Our target is Pcc1, a protein from the Agaricomycotina fungi that is annotated as a transcription factor. The site we will look at is a largely helical surface, with a loop and a strand along its edge.

Here is the target sequence, which may be just one domain: MSGWHSVTIKVPFASSKHALIAKQVIDVDRELQPQAVKRELSVDGNNLIASFDTLTVRLARLTVNAFLENVDLVVRTIEGFGEDAEKPPVRSQS

And here is the antibody Fv we started from: VH: QVQLVQSGAEVKKPGASVKVSCKAFGYNFTDSDIHWVRQAPGQGLEWVGWILPLIGLTRYAQKFQGRVTMTRDTSISTAYMELSRLRSDDTAVYYCARSDILIPSGLDSWGQGTMVTVSS VL: DIQMTQSPSSVSASVGDRVTIACQASQYVSDELNWYQQRPGKAPQLLIYKASNLHSGVPSRFSGSGSGTDFTLTINSLQPEDFATYYCQQDRKGRVTFGGGTKLEIK

The two are predicted to dock like this:
Amino acid sequence: MSGWHSVTIKVPFASSKHALIAKQVIDVDRELQPQAVKRELSVDGNNLIASFDTLTVRLARLTVNAFLENVDLVVRTIEGFGEDAEKPPVRSQS
Amino acid sequence: QVQLVQSGAEVKKPGASVKVSCKAFGYNFTDSDIHWVRQAPGQGLEWVGWILPLIGLTRYAQKFQGRVTMTRDTSISTAYMELSRLRSDDTAVYYCARSDILIPSGLDSWGQGTMVTVSS
Amino acid sequence: DIQMTQSPSSVSASVGDRVTIACQASQYVSDELNWYQQRPGKAPQLLIYKASNLHSGVPSRFSGSGSGTDFTLTINSLQPEDFATYYCQQDRKGRVTFGGGTKLEIK
């Protein structure tokens, strides 16, 4: 109990739809060290909220950095594929 | 009045593939995820996987990994599930069902089901 | 992977009875537990989401409770149309598993 480190991160998105999609996408990743890292994701309005409890500060930095990298990937994916999914596909030859 | 309408029954031989469609009505297709759930005769419900129509991301149950492919065409509000290398124990009713992304709740709308029969 | 265990696997009851169906998760699932009713020959229909919230149009004789790993579906004053199979389902963090089902037979 004492000795665990807690971090909470709030990431604003353009809409609640985008924040909720980001939560679902990032929740796909299993926690690799569940005995040492506890992560909970929630959405409040347009914000994705990530809460981390970790046994060490080093684990906090690693998991927070990995989360932020996943957020960046999701944002780029929504902007790229979301726009493409609403348009007729441009076929490329395989 | 959300509605999911699935393609018709299929009879297949072992080793073949089947592709089932699920067309969505009454809501914005990219505002939900689409799940596929199957039920063998006399058996319970078994989750196959889901797709996020907005970005095409999929997640499959481990049992089906490598044999199932879920796709969608957002221009016609349709999701697809393709199951390859069919065997007799793949005989089941295959349902699509949706979960609303904006107001998360369980699988609140289900298609009518598609019977897939795999027989030698 | 999270396994969902339902009990009993079947139950016989009379119209007007109170029936309780249990669902146990092998791991913590918070309140991310849903209940479905499936009448013979029909697609499943959502009854309860997030452990205790009644889906729109579901009669108030249905209720759900529980959190964490232990969940209960209760049907008060059983009606003839409640003859069906009931499934619990967890959806924590995008992984979905169903319970094995409970067949409710009305005497």

I will mark heavy-chain residues H: and light-chain residues L:, and leave target residues bare. Numbering runs sequentially along each chain. Every structure and outcome was computed rather than measured, so a change in binding means a change in how a predicted interface was rated.

At the start, the heavy chain's CDR-H2 loop lay across the helices, against I21, Q24, V25, V28, T77 and I78. CDR-H1 made polar contacts with K17 and Q24, CDR-H3 added hydrophobic packing, and CDR-L3 reached the loop and strand. Each round mutated the best design so far, which I will call the parent.

## Round 1: H:L52F

Under H:L52F, predicted affinity for the target went down. This CDR-H2 leucine had rested against Q24. Phenylalanine may have been too bulky there, but the variant could not be placed reliably on the target, so that remains a guess.

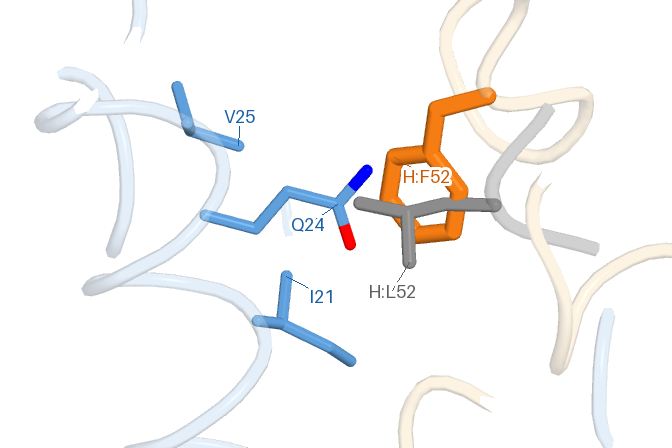
Here is H:L52F, with the old side chain gray, the new one orange, and target residues I21, Q24 and V25 blue. Throughout, dashed lines are the polar contacts of just the one model drawn; a bond that most other predictions lack is treated as absent in the text.

## Round 2: H:L52I

The next mutation was H:L52I, and the predicted outcome for binding was an improvement. Isoleucine kept the contact with Q24 and also reached I21. It is the same size as leucine but branches nearer the backbone, so shape probably made the difference. This variant became the parent.

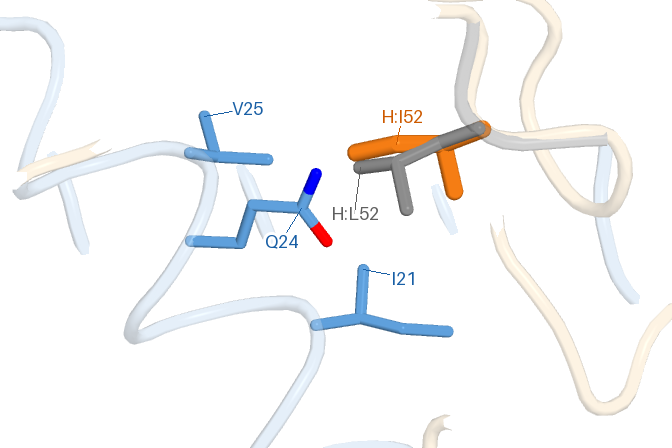
H:L52I is shown beside I21, Q24 and V25.

## Round 3: H:W50T

H:W50T was binding-neutral in the prediction. The CDR-H2 tryptophan had leaned on Q24 and V28, whereas the much smaller threonine made no consistent contact. Apparently that big ring contributed little on balance. With nothing gained, the parent kept tryptophan.

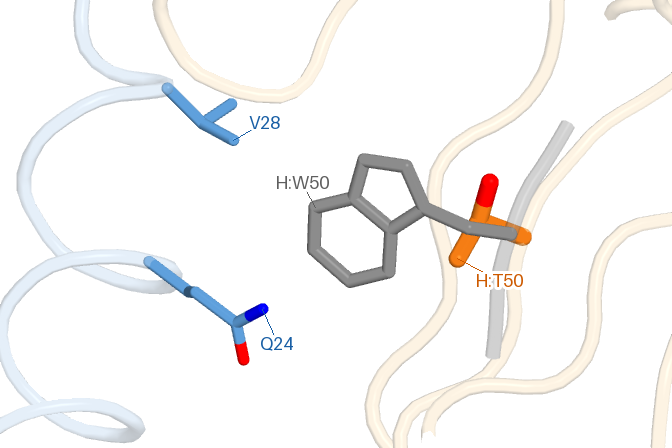
H:W50T is shown with Q24 and V28.

## Round 4: H:L54Y

With H:L54Y, modelled affinity went up. In the parent, this CDR-H2 leucine touched I21, G82 and E86. Tyrosine packed against K17, H18, I21 and G82 and hydrogen-bonded to H18. A ring with a polar tip plausibly suited this mixed surface, although the pose also shifted and H:I55 picked up I21, so the benefit may have been spread around. The mutation was carried forward.

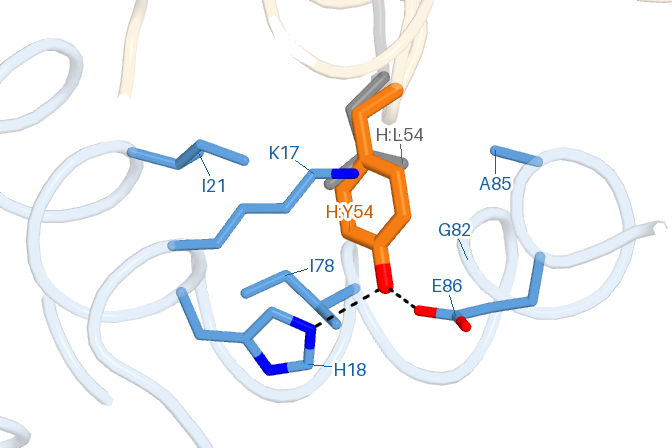
H:L54Y appears among K17, H18, I21, G82 and E86.

## Round 5: H:L57F

The binder then received H:L57F, and the result was a large improvement in predicted binding. Leucine, again in CDR-H2, had touched only V25, while phenylalanine spanned V25 and V28. The broad ring probably covered this hydrophobic patch more fully. Although H:W50 lost its contact with Q24, this became the new parent.

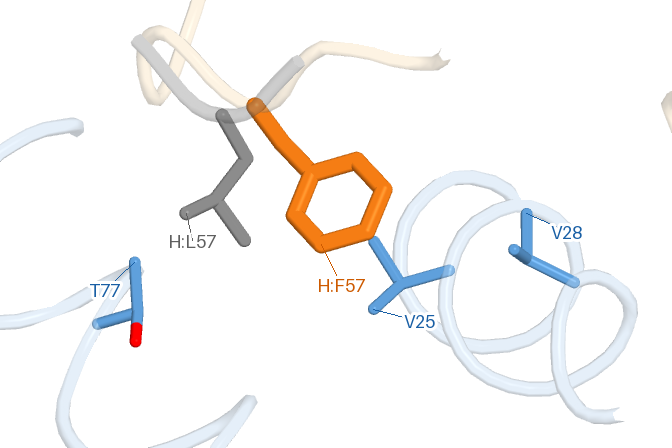
H:L57F is drawn with V25, V28 and T77.

## Round 6: H:Y54D

H:Y54D was a heavy loss for computed binding. In the current parent, tyrosine lay against K17, H18, I21 and G82 and hydrogen-bonded to both H18 and E86. Aspartate kept I21 and formed a salt bridge with K17 but gave up the rest, and H:W50 came away from V28. The charge pair seemingly could not replace the ring's reach and packing. Tyrosine stayed.

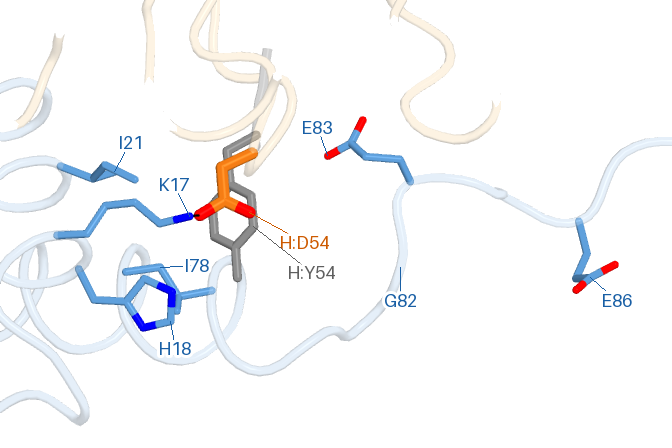
H:Y54D is shown with K17, H18, I21, G82 and E86.

## Round 7: H:R59V

Under H:R59V, predicted affinity held steady. Valine touched V28 from this CDR-H2 position, as arginine had, suggesting that the positive charge was dispensable. Elsewhere, H:W50 lost its packing against V28 and L:R95 its hydrogen bond to that residue's backbone, at no evident net cost. The parent was unchanged.

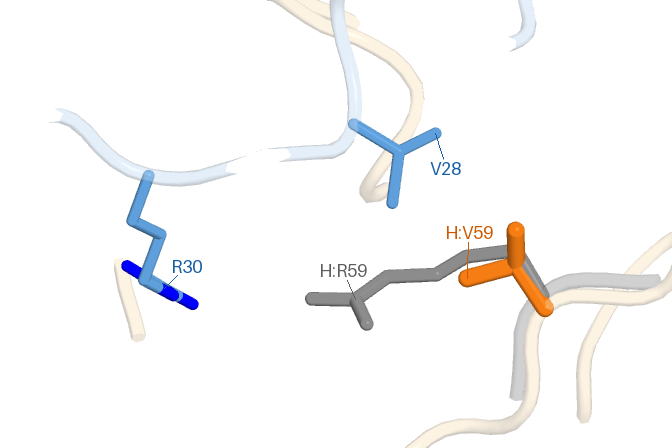
H:R59V appears beside V28 and R30.

## Round 8: H:F57M

Next came H:F57M, and the outcome was a decline in modelled binding. Methionine kept V25 but traded V28 for T77. H:W50 regained Q24 and H:S75 met P89, while L:R95 lost its bond to the V28 backbone. A flexible chain probably covered the valines less well than a flat ring, and phenylalanine was retained.

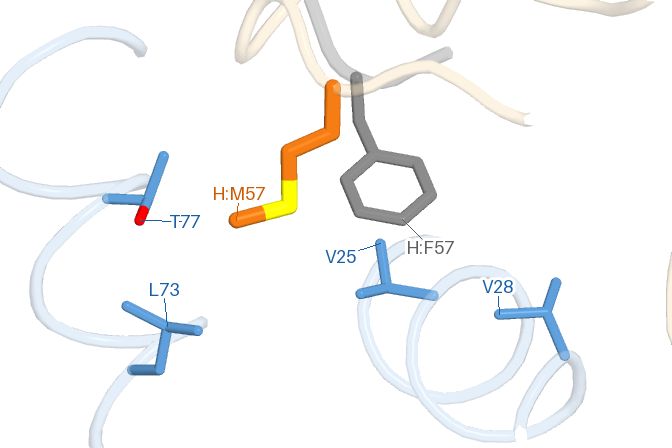
H:F57M is drawn with V25, V28, L73 and T77.

## Round 9: H:Y54R

H:Y54R was a large loss for predicted binding and was set aside. No dependable bound arrangement emerged, so I cannot say what replaced tyrosine's packing and hydrogen bonds. A long, positively charged side chain might sit poorly near K17, but that is only chemical intuition.

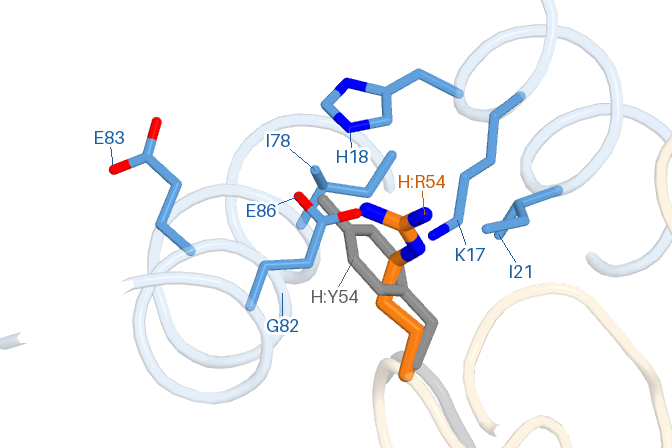
The H:Y54R variant is laid onto the parent's pose, with K17, H18, I21 and E86 in view.

## Round 10: H:F57H

Under H:F57H, computed affinity fell. Histidine held on to V25 but not V28, and H:W50 and L:R95 lost their V28 contacts too. H:W50 gained Q24, and L:R95 gained packing and a salt bridge with D29. The smaller, more polar ring was presumably a poorer partner for the valines, and the parent stood.

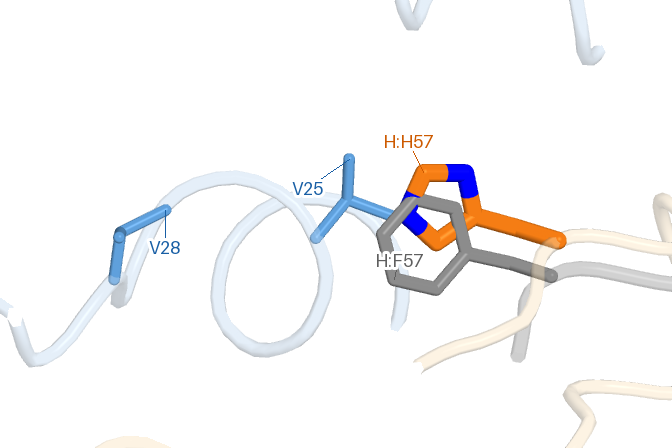
H:F57H is shown next to V25 and V28.

## Round 11: H:I55L

Another CDR-H2 mutation, H:I55L, brought a steep decline in predicted binding. Isoleucine had nestled among I21, T77, I78 and F81. Leucine kept all but F81, while H:W50 regained Q24. Since these side chains match in size and are similarly hydrophobic, the likely issue was where they branch. Isoleucine stayed.

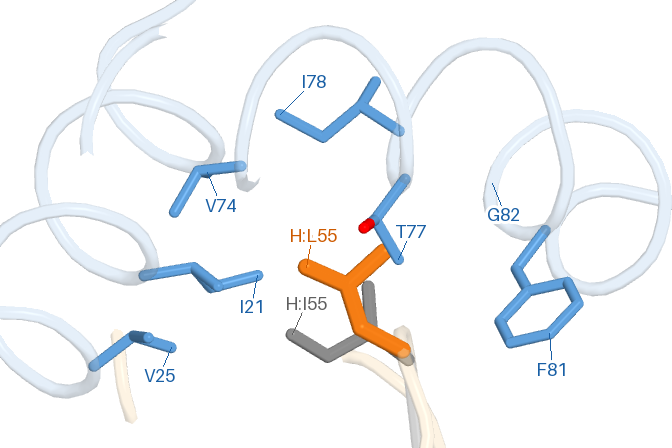
H:I55L appears among I21, T77, I78 and F81.

## Round 12: L:R95S

L:R95S was neutral for modelled binding. This CDR-L3 arginine had hydrogen-bonded to the backbone of D27, V28 and D29, but it also sat near the positively charged R30. Serine made no lasting contact, and H:W50 picked up Q24. Lost bonds and relieved repulsion may have roughly cancelled. The parent kept arginine.

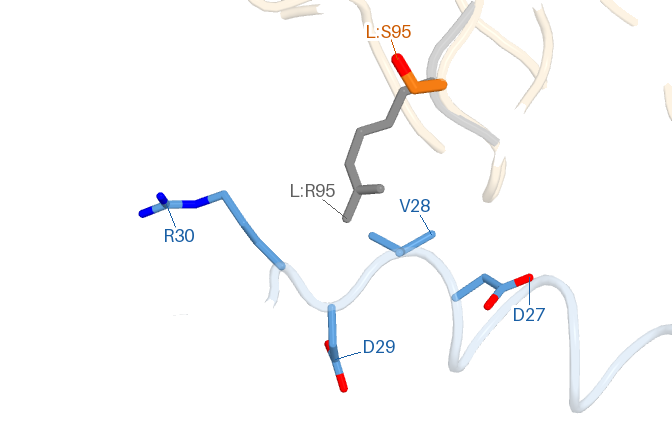
L:R95S is shown with D27, V28, D29 and R30.

## Round 13: H:I55M

With H:I55M, predicted affinity dropped sharply. Methionine still touched I21 and T77 but missed I78 and F81, and again H:W50 gained Q24. As with leucine, hydrophobicity alone seemed insufficient without isoleucine's compact, beta-branched shape. The mutation was discarded.

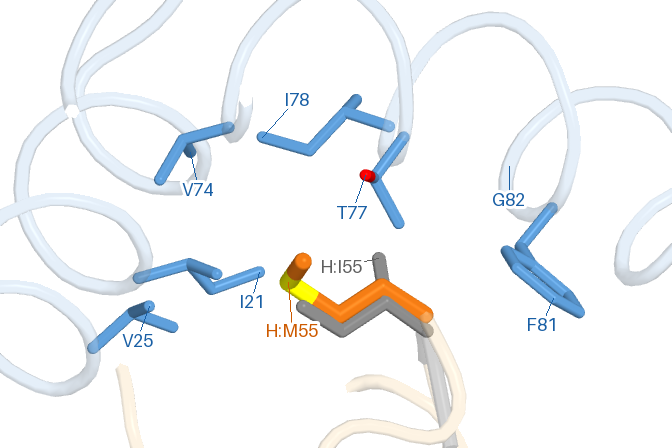
H:I55M is drawn with I21, T77, I78 and F81.

## Round 14: L:R95D

The light chain then received L:R95D, with essentially no change in computed binding. Aspartate gave up arginine's backbone hydrogen bonds, and although you might expect it to pair with R30, it found no stable partner on the target. The parent remained as it was.

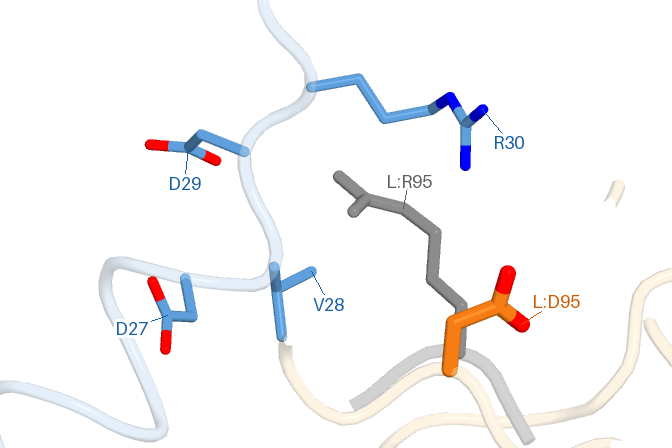
L:R95D appears beside D27, V28, D29 and R30.

## Round 15: L:R95V

L:R95V was a loss for predicted binding and was not kept. Valine lost arginine's hydrogen bonds and made no persistent contact, but so had serine and aspartate, so the contacts do not explain the difference. Perhaps a branched, nonpolar residue suited the antibody's own loop less well.

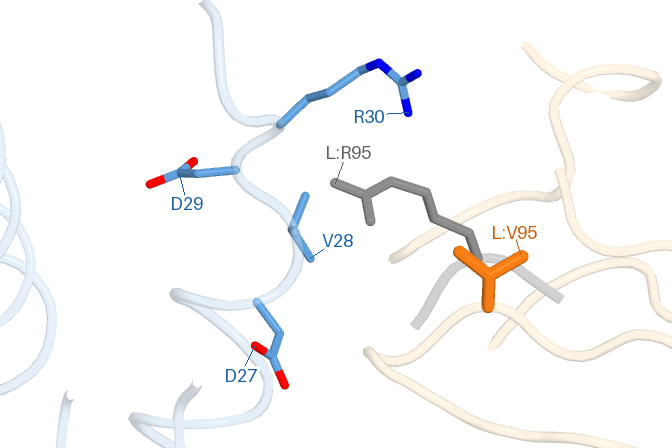
L:R95V is drawn with D27, V28, D29 and R30.

## Round 16: H:D33N

Under H:D33N, expected affinity stayed level. Asparagine preserved this CDR-H1 position's hydrogen bond to Q24, which apparently needed no negative charge. Elsewhere H:Y54 gained A85, H:I52 lost Q24, and H:W50 and L:R95 both lost V28. The parent kept aspartate.

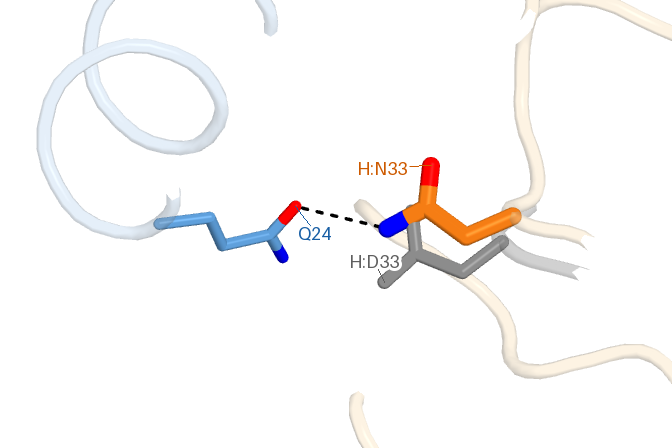
H:D33N is shown with Q24.

## The overall picture

The best design was the parent from round 5, carrying H:L52I, H:L54Y and H:L57F. It was predicted to bind far better than the start, and its interface was modelled with confidence.

Here is its sequence: VH: QVQLVQSGAEVKKPGASVKVSCKAFGYNFTDSDIHWVRQAPGQGLEWVGWIIPYIGFTRYAQKFQGRVTMTRDTSISTAYMELSRLRSDDTAVYYCARSDILIPSGLDSWGQGTMVTVSS VL: DIQMTQSPSSVSASVGDRVTIACQASQYVSDELNWYQQRPGKAPQLLIYKASNLHSGVPSRFSGSGSGTDFTLTINSLQPEDFATYYCQQDRKGRVTFGGGTKLEIK

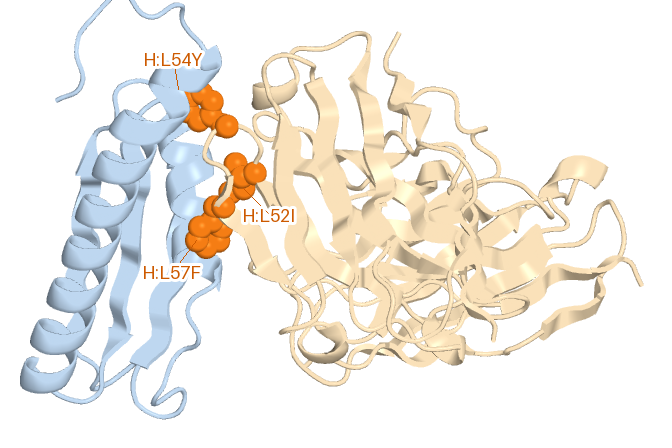
The whole final complex shows the target in pale blue, the binder in pale orange, and the side chains changed by H:L52I, H:L54Y and H:L57F as orange spheres.

So what does this target want from a binder? Above all, the predictions favored a closely fitted CDR-H2. That meant isoleucine at H:52 against I21 and Q24, tyrosine at H:54 to combine packing with hydrogen bonds to H18 and E86, isoleucine at H:55 reaching I78 and F81, and a nonpolar aromatic ring at H:57 across V25 and V28.

Around that core, H:T30 and H:D31 engaged K17, H:I101 and H:L102 added packing, and L:R92 paired with E40, though none of these was varied. The predictions tolerated the substitutions tried at H:33, H:50 and H:59, and small polar residues at L:95. They argued against phenylalanine at H:52, methionine or histidine at H:57, and valine at L:95, and most strongly against a charged residue at H:54 or even a seemingly conservative leucine or methionine at H:55.